# Side-chain requirements of a minibinder for 6-carboxy-5,6,7,8-tetrahydropterin synthase

A phenylalanine in a helical stretch of 6-carboxy-5,6,7,8-tetrahydropterin synthase from Lactobacillales marked the site examined here, lending its aromatic ring to a surface of helices, strands and loops. A 64-residue minibinder was edited against this site in successive rounds, each variant being made from, and compared with, the best design so far, termed the incumbent. All structures and effects on binding were computed predictions, plausible estimates that were never measured.

Target sequence: MIITKTFSFDMAHMLDGHDGKCNNLHGHTYQLKVALQGNVCQTGAKSGMIRDYGDIKQCVKMTILDFFDHAFVYDETREIERQIATLLANDGRKIYRLTKRTTAENISQVIFRLLKSHMPELTYIELFETQSSSCIYGEVDEK

Starting binder sequence: GSMTRRERAEELADRVFEIAEKEGIEVTITREQLTRLIEAGPTDDLEEWMEQILANYRRKAANQ

Structure prediction before any mutation:
């Protein structure tokens, strides 16, 4: 049995070195689905649940939404991306540093690792850059 | 041997709480939650990741 919950956040980025339009600064409204698998609790206030949806919401807020939402996410290996991030940070704006290109695939791995450390029941996430395009990354990909 | 990633994250979480107390910033998560957040960071430079976390708390405090 798998339970899911969906969240949304906005980020701006660029893919420096890309040969198409994504090399320009642009943004997405990402949708994030988190999927948990585990034993249904048999006793107590949470009987009948794998995990309380309110607990899932709080965990995603503290690990993902509070850091990602309305941030400029950037690849620290790209000089132009670092220069923009430095300018933004010096003016008190929200940034998020990655060690790799800010593709959905790389962002999904970061999201999974942050959430898994707080939700052992997490089996996969699905990150949508658009309504029709997503990346699924999960525990099987870590093995 | 060398300090584990978990042990390093524990030290950095302690620093965040010390800095937050000195600056009057509220950290609304537990020390264990902060340690896990630091340990799970997207980089091997955990001190830099801690600085990003701290900057986020400072920004939230400034917006209140």
């Amino acid at each position: 049995m798998i339970i899911t919950k969906t969240f949304s956040f906005d980020m701006a980025h660029m893919l420096d070195g890309h040969d198409g339009k994504c090399n320009n600064l642009h943004g997405h409204t990402y949708q994030l689905k988190v999927a948990l698998q585990g034993n249904v609790c048999q006793t107590g206030a949470k009987s009948g649940m794998i995990r309380d949806y309110g607990d899932i919401k709080q965990c995603v807020k503290m690990t993902i939404l509070d850091f990602f939402d309305h941030a400029f996410v950037y690849d620290e290996t790209r000089e132009i991306e670092r220069q923009i991030a430095t300018l933004l940070a010096n003016d008190g704006r929200k940034i998020y540093r990655l060690t790799k290109r800010t593709t959905a695939e790389n962002i999904s791995q970061v999201i999974f690792r942050l959430l898994k450390s707080h939700m052992p029941e997490l089996t996969y996430i699905e990150l949508f850059e658009t309504q029709s395009s997503s990346c699924i990354y999960g525990e099987v990909d870590e093995k | 041997g060398s300090m584990t990633r978990r042990e390093r994250a524990e030290e950095l979480a302690d620093r965040v709480f010390e800095i937050a107390e000195k600056e009057g910033i509220e950290v609304t998560i537990t020390r264990e939650q902060l340690t896990r957040l630091i340990e799970a960071g997207p980089t091997d430079d955990l001190e830099e990741w801690m600085e990003q976390i701290l900057a986020n708390y400072r920004r939230k405090a400034a917006n209140q």

That phenylalanine was F67. Every residue named below with a number of 61 or higher belonged to the target, and all lower numbers to the binder.

## 1. I29M/R59D

Binder loop residue I29 rested against target M62, and R59, in helix 3, against K94. Predicted binding by the I29M/R59D variant trailed that of the starting design. M29 still met M62, but D59 found no lasting partner, and the Q33–M62 and R36–H118 contacts disappeared. Aspartate was perhaps too short to reach K94, despite its complementary charge, although the two edits were not separated.

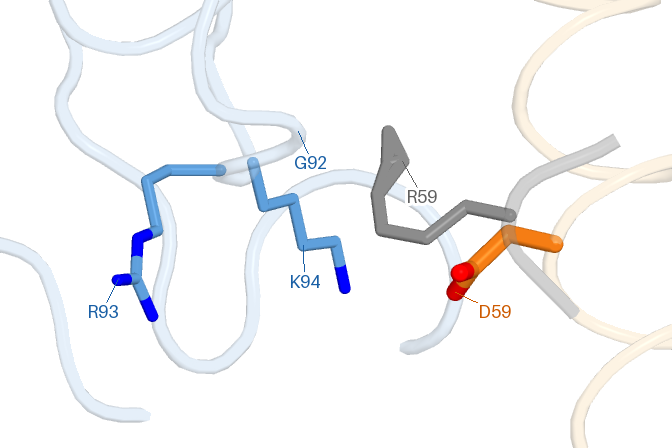
R59D beside target G92, R93 and K94, with the old side chain gray, the new one orange and target residues blue, as in all close-ups. In every panel, a dashed line is a polar contact in that particular model; the text goes by what most predictions agree on, which may be fewer bonds.

## 2. K60E

K60, in helix 3, formed a salt bridge with target D66 while lying near the like charge of K61. In silico, K60E did not appreciably alter affinity, and the incumbent stood. E60 engaged neither residue consistently, so the lost attraction and relieved repulsion may have cancelled.

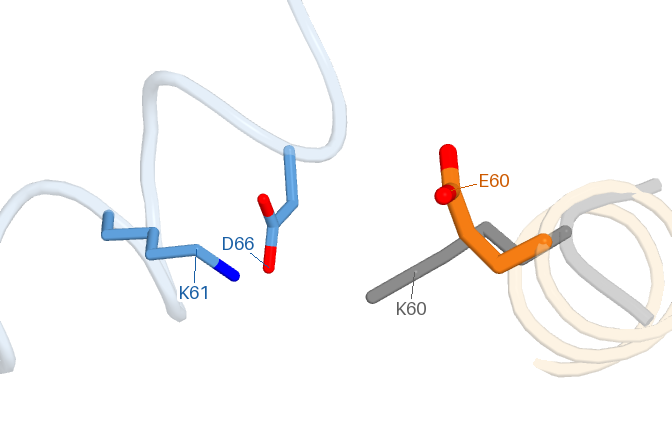
K60E beside target K61 and D66.

## 3. R36N

R36, in helix 2, lay against target S117 and H118. R36N pushed predicted binding downward and was discarded. N36 hydrogen-bonded to the S117 backbone and still touched H118, while Q52 ceased to lie against R97. The new bond apparently did not make up for the longer arginine.

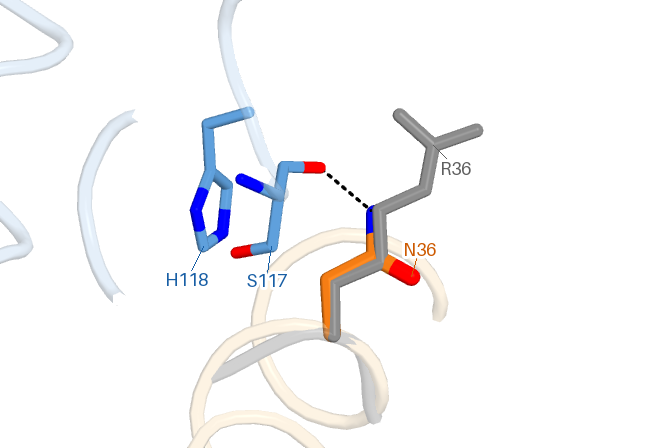
R36N beside target S117 and H118.

## 4. P42L/K60R

P42, in the loop between helices 2 and 3, contacted target V110, and K60 paired with D66. Placed in the incumbent, P42L/K60R shifted predicted binding very unfavorably. The variant could not be positioned reliably on the target. Since position 60 had tolerated charge reversal, suspicion fell on losing the proline, whose ring restricts the backbone.

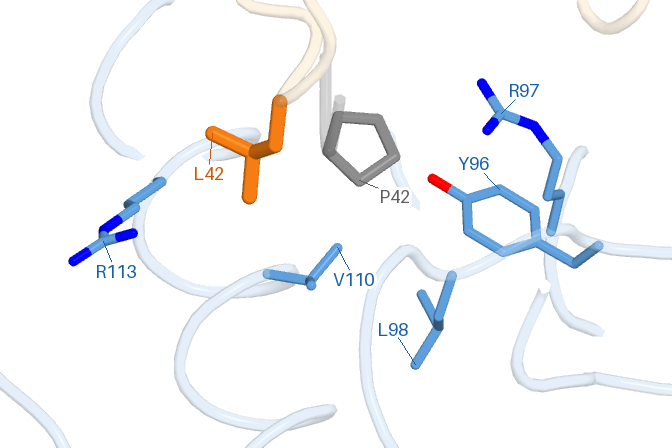
P42L beside target Y96, R97, L98, V110 and R113.

## 5. P42K/R59H

This round replaced both the proline against target V110 and the arginine against K94. Modelled binding by P42K/R59H fell far behind that of the incumbent, again without a dependable bound structure. Lysine would bring flexibility and charge to a hydrophobic contact, but the histidine might also have contributed.

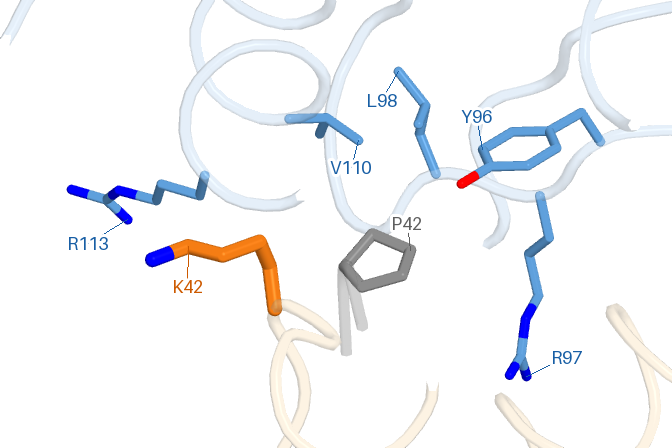
P42K beside target Y96, R97, L98, V110 and R113.

## 6. I29M/L37F

I29 touched target M62, while L37, in helix 2, sat against T63 and F67. In silico, I29M/L37F raised affinity, and the variant became the incumbent. M29 now reached M62, T63 and H118, and F37 spanned T63, F67, L114 and H118. Binder W49 gained L114, although the Q33–M62 and R36–H118 contacts were lost. The ring probably filled a largely hydrophobic hollow better than leucine, but the credit belonged to the pair.

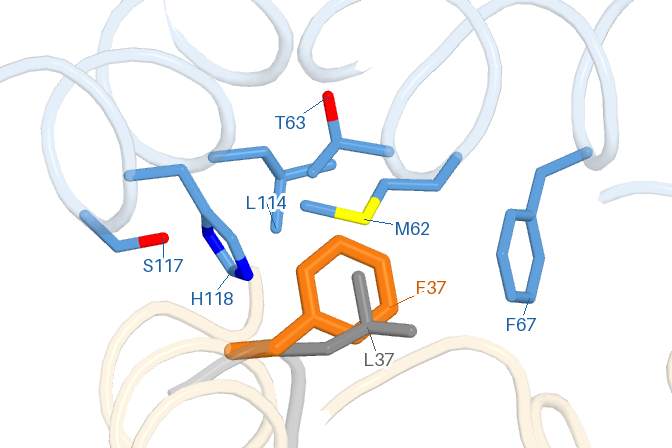
L37F beside target M62, T63, F67, L114, S117 and H118.

## 7. Q33R/F37Y

Q33, in helix 2, contacted target H118 and made a backbone hydrogen bond with it, while F37 occupied the hollow. Q33R/F37Y drove predicted binding down and was not retained. R33 kept both interactions and added M62; Y37 kept the ring's partners and hydrogen-bonded to the T63 backbone. E48, however, no longer lay against R97. Burying a hydroxyl may have been costly, but the contacts offered no clear explanation.

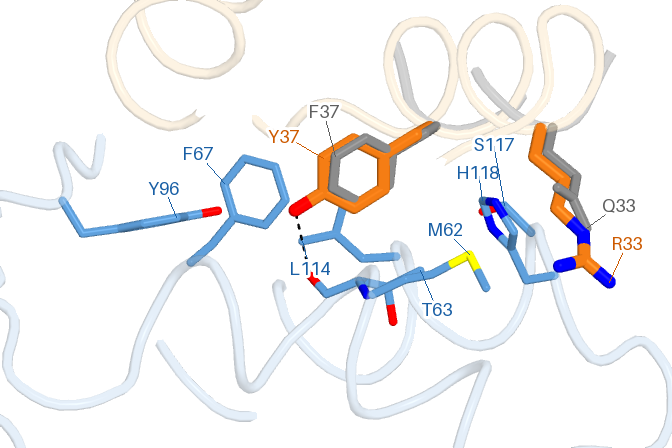
F37Y and Q33R beside target M62, T63, F67, Y96, L114, S117 and H118.

## 8. E48A/Q52R

Both of these helix 3 residues lay against target R97, E48 forming a salt bridge and Q52 a hydrogen bond to its backbone. Introduced into the incumbent, E48A/Q52R sharply weakened predicted binding, and no trustworthy binding mode emerged. Removing a negative charge while adding a positive one beside R97 plausibly created repulsion.

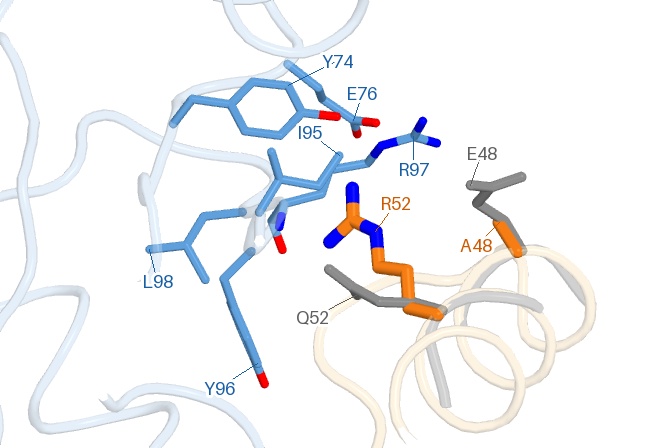
Q52R and E48A beside target Y74, E76, I95, Y96, R97 and L98, with the variant laid onto the earlier design's pose.

## 9. F37I/R59D

F37 bridged target T63, F67, L114 and H118, and R59 met K94. Computed binding by F37I/R59D lagged far behind that of the incumbent. The binder shifted, leaving I37 against S117 and H118, and D59 against I95 and salt-bridged to R97. P42 and W49 moved onto R113, and the M29–M62 and A40–L114 contacts vanished. Losing both ring and arginine seemed to unseat the binder, and the new salt bridge did not compensate.

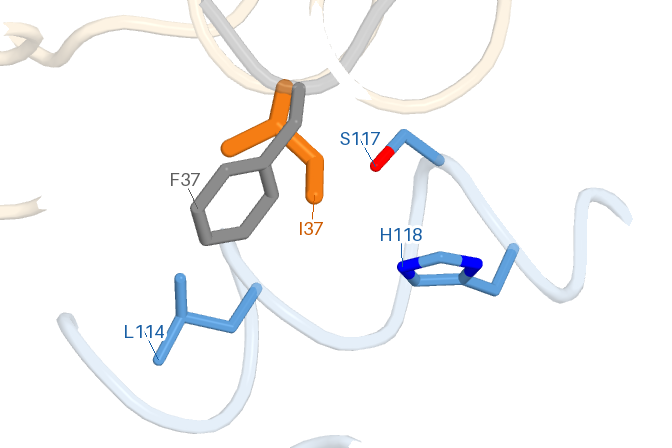
F37I beside target L114, S117 and H118, with the old binder laid onto the new pose.

## 10. A40V

A40, in helix 2, touched target L114. In silico, A40V left affinity essentially unchanged, and alanine was kept. V40 reached R113 and S117 as well, and a few contacts appeared elsewhere, but W49 lost L114. The added bulk seemed to trade one contact for others.

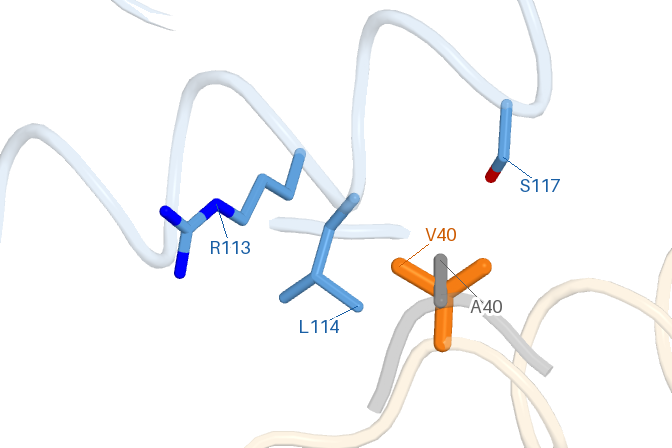
A40V beside target R113, L114 and S117.

## 11. F37W/P42K

F37 filled the hollow beside target F67, while P42 contacted V110 and, in this incumbent, made a backbone hydrogen bond with T99. F37W/P42K pushed predicted binding steeply downward, leaving the binder's placement uncertain. Tryptophan may have been too large, but both earlier variants lacking P42 had behaved likewise, so the ring could not be judged separately.

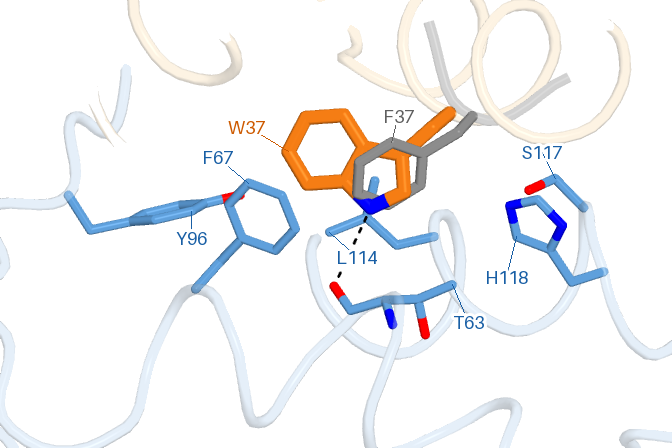
F37W beside target T63, F67, Y96, L114, S117 and H118.

## 12. I53L

I53, in helix 3, leaned on target F67. Placed in the incumbent, I53L shifted predicted binding unfavorably and was dropped. L53 still touched F67, so the contacts did not explain the loss. As the two residues are isomers, shape presumably mattered, perhaps isoleucine's branch at the β-carbon.

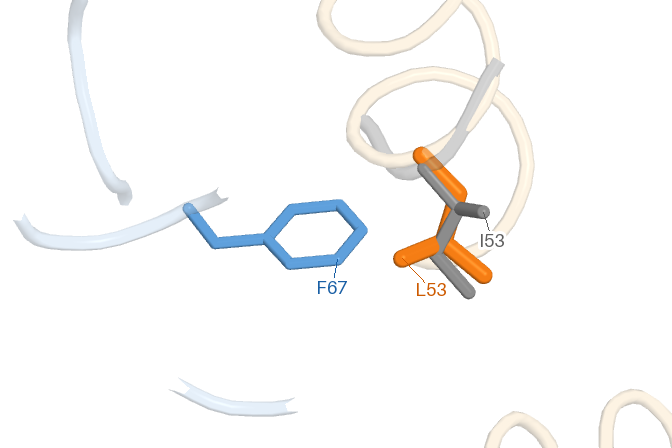
I53L beside target F67.

## 13. R36Y/R59A

R36 by now only grazed target S117, whereas R59 still lay along K94. Predicted binding by R36Y/R59A fell well short of the incumbent's, by a large margin. Y36 grazed S117 much as arginine had, but A59 made no persistent contact. Truncation at position 59 was therefore the likelier cause, though it was not isolated.

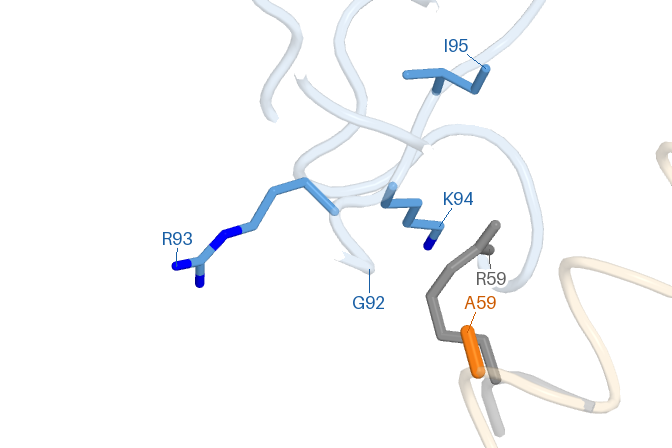
R59A beside target G92, R93, K94 and I95.

## 14. F37Q/Q52V

F37 sat in its hollow, and Q52 hydrogen-bonded to the backbone of target R97. In silico, F37Q/Q52V lowered affinity and was set aside. Q37 formed hydrogen bonds with H118 and the T63 backbone but gave up F67 and L114, while V52 lost R97 and merely brushed I95. Each residue seemed mismatched, with an amide in a hydrophobic hollow and a hydrocarbon unable to bond to the strand.

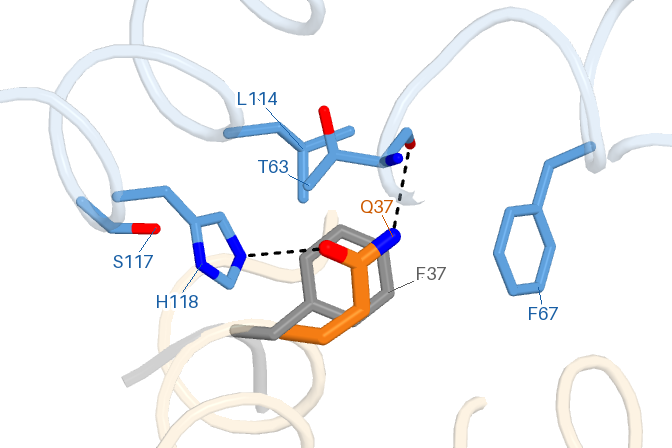
F37Q beside target T63, F67, L114, S117 and H118.

## 15. R59K

R59, the binder's contact with target K94, was replaced alone and with its charge preserved. R59K sent predicted binding sharply downward, and arginine was retained. K59 held no stable contact, and although a few interactions appeared elsewhere, three hydrogen bonds involving backbone were lost: Q33–H118, Q52–R97 and N56–D66. Positive charge was evidently insufficient. Arginine's reach and flat guanidinium group may have steadied the wider interface, consistent with the other replacements here.

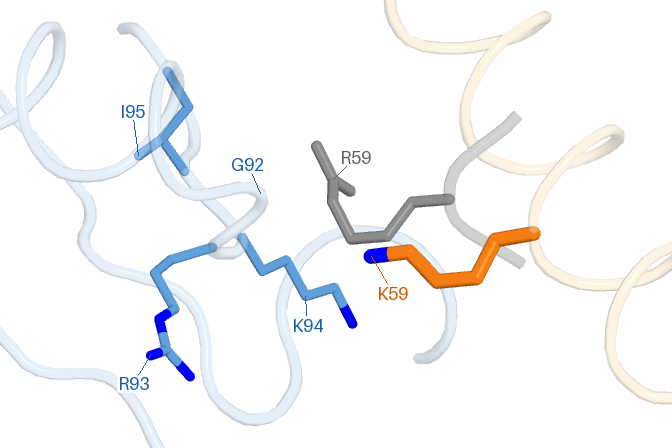
R59K beside target G92, R93, K94 and I95.

## 16. I25V/E48A

Loop residue I25 had no regular target contact, while E48 was salt-bridged to target R97. Added to the incumbent, I25V/E48A shifted predicted binding favorably, and both edits were carried forward. V25 remained off the interface and A48 only skimmed R97, so the contacts did not account for the gain, though alanine may have stabilized helix 3. The salt bridge appeared dispensable, which pointed to Q52R as the main liability in round 8.

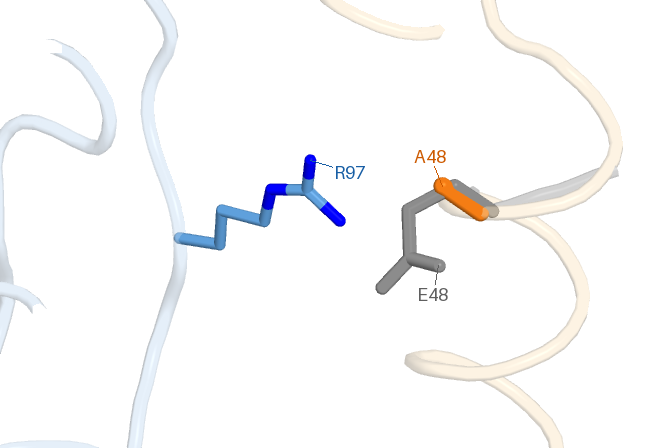
E48A beside target R97.

## 17. S2N/N56T

S2, at the binder's N-terminus, had no consistent partner; N56, in helix 3, touched target F67 and hydrogen-bonded to the D66 backbone. Predicted binding by S2N/N56T resembled that of the incumbent, which was kept. N2 stayed clear of the target, and T56 lay against D66 and F67 without the hydrogen bond. New P42–L98 and K60–D66 packing may have offset that loss and the loss of the Y57–F67 contact.

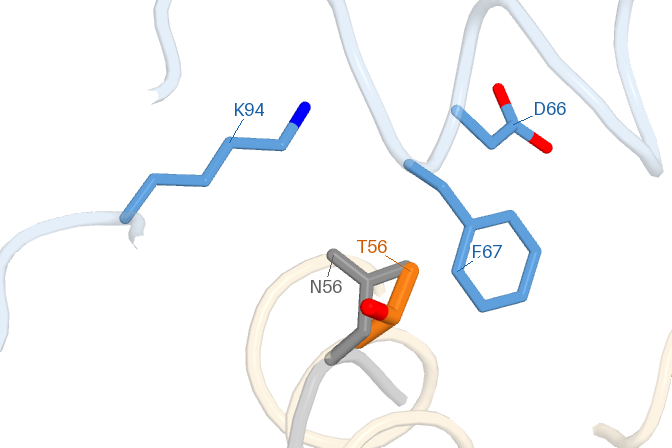
N56T beside target D66, F67 and K94.

## 18. K22E/I53V

K22, in helix 1, was not engaged with the target, and I53 rested on F67. In silico, K22E/I53V made little difference to affinity and was not adopted. E22 was equally unengaged, and V53 preserved the F67 contact. Valine shares the β-branch that leucine lacks, supporting the shape argument of round 12.

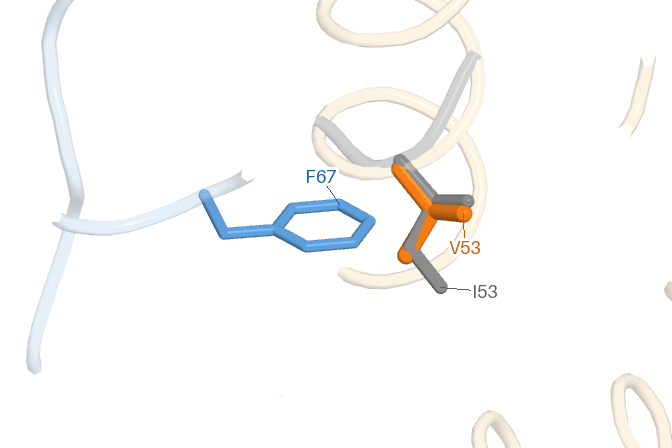
I53V beside target F67.

## 19. T28P

T28, in the loop preceding helix 2, made only glancing contact with target M62. T28P pushed predicted binding upward and entered the incumbent. P28 touched M62 just as lightly, so no new contact explained the gain. Proline may have stiffened the loop that presented M29.

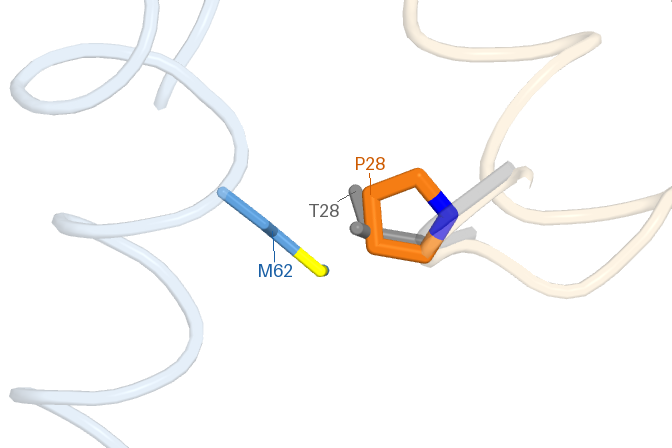
T28P beside target M62.

## The resulting design and the demands of the site

The best design overall was that of round 19, carrying I25V/T28P/I29M/L37F/E48A. Its interface was modelled with confidence, and its predicted binding far exceeded that of the starting design.

Final binder sequence: GSMTRRERAEELADRVFEIAEKEGVEVPMTREQLTRFIEAGPTDDLEAWMEQILANYRRKAANQ

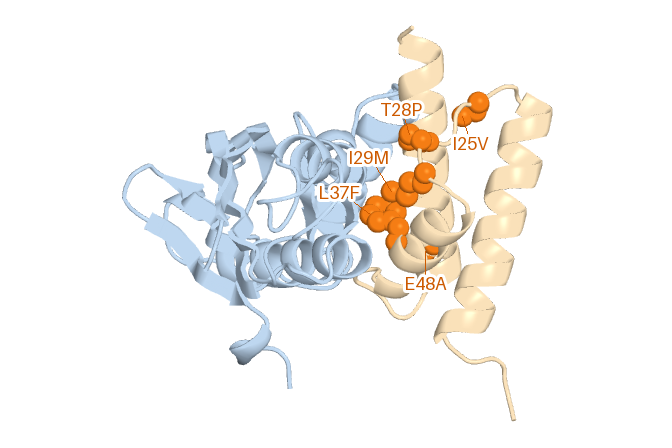
The whole final complex, with the target pale blue, the binder pale orange and the side chains that differ from the start as orange spheres.

The predictions favored a hydrophobic center built around target F67 and L114. Phenylalanine at binder position 37 spanned both, along with T63 and H118; variants with tyrosine, tryptophan, isoleucine or glutamine there all ranked lower, though each carried a second edit. Around it, the models favored methionine at 29 against M62 and T63, a β-branched residue at 53 against F67, and alanine or valine at 40 against L114. W49, on Y96 and L114, and Y57, on F67, completed this surface but were never varied.

At the edges, the predictions favored arginine at 59 against K94, glutamine at 52 for the R97 backbone, and proline at 42 against L98 and V110, with only the arginine tested alone. Q33 held H118, and arginine was preferred to asparagine at 36. Proline at 28 and the valine and alanine pair at 25 and 48 helped without adding contacts, while positions 56 and 60 tolerated some change. The changes to avoid, on these predictions, were replacing R59 even with lysine, removing P42, placing leucine at 53, putting arginine at 52 beside R97, and exchanging hydrophobic coverage at 37 for hydrogen bonds.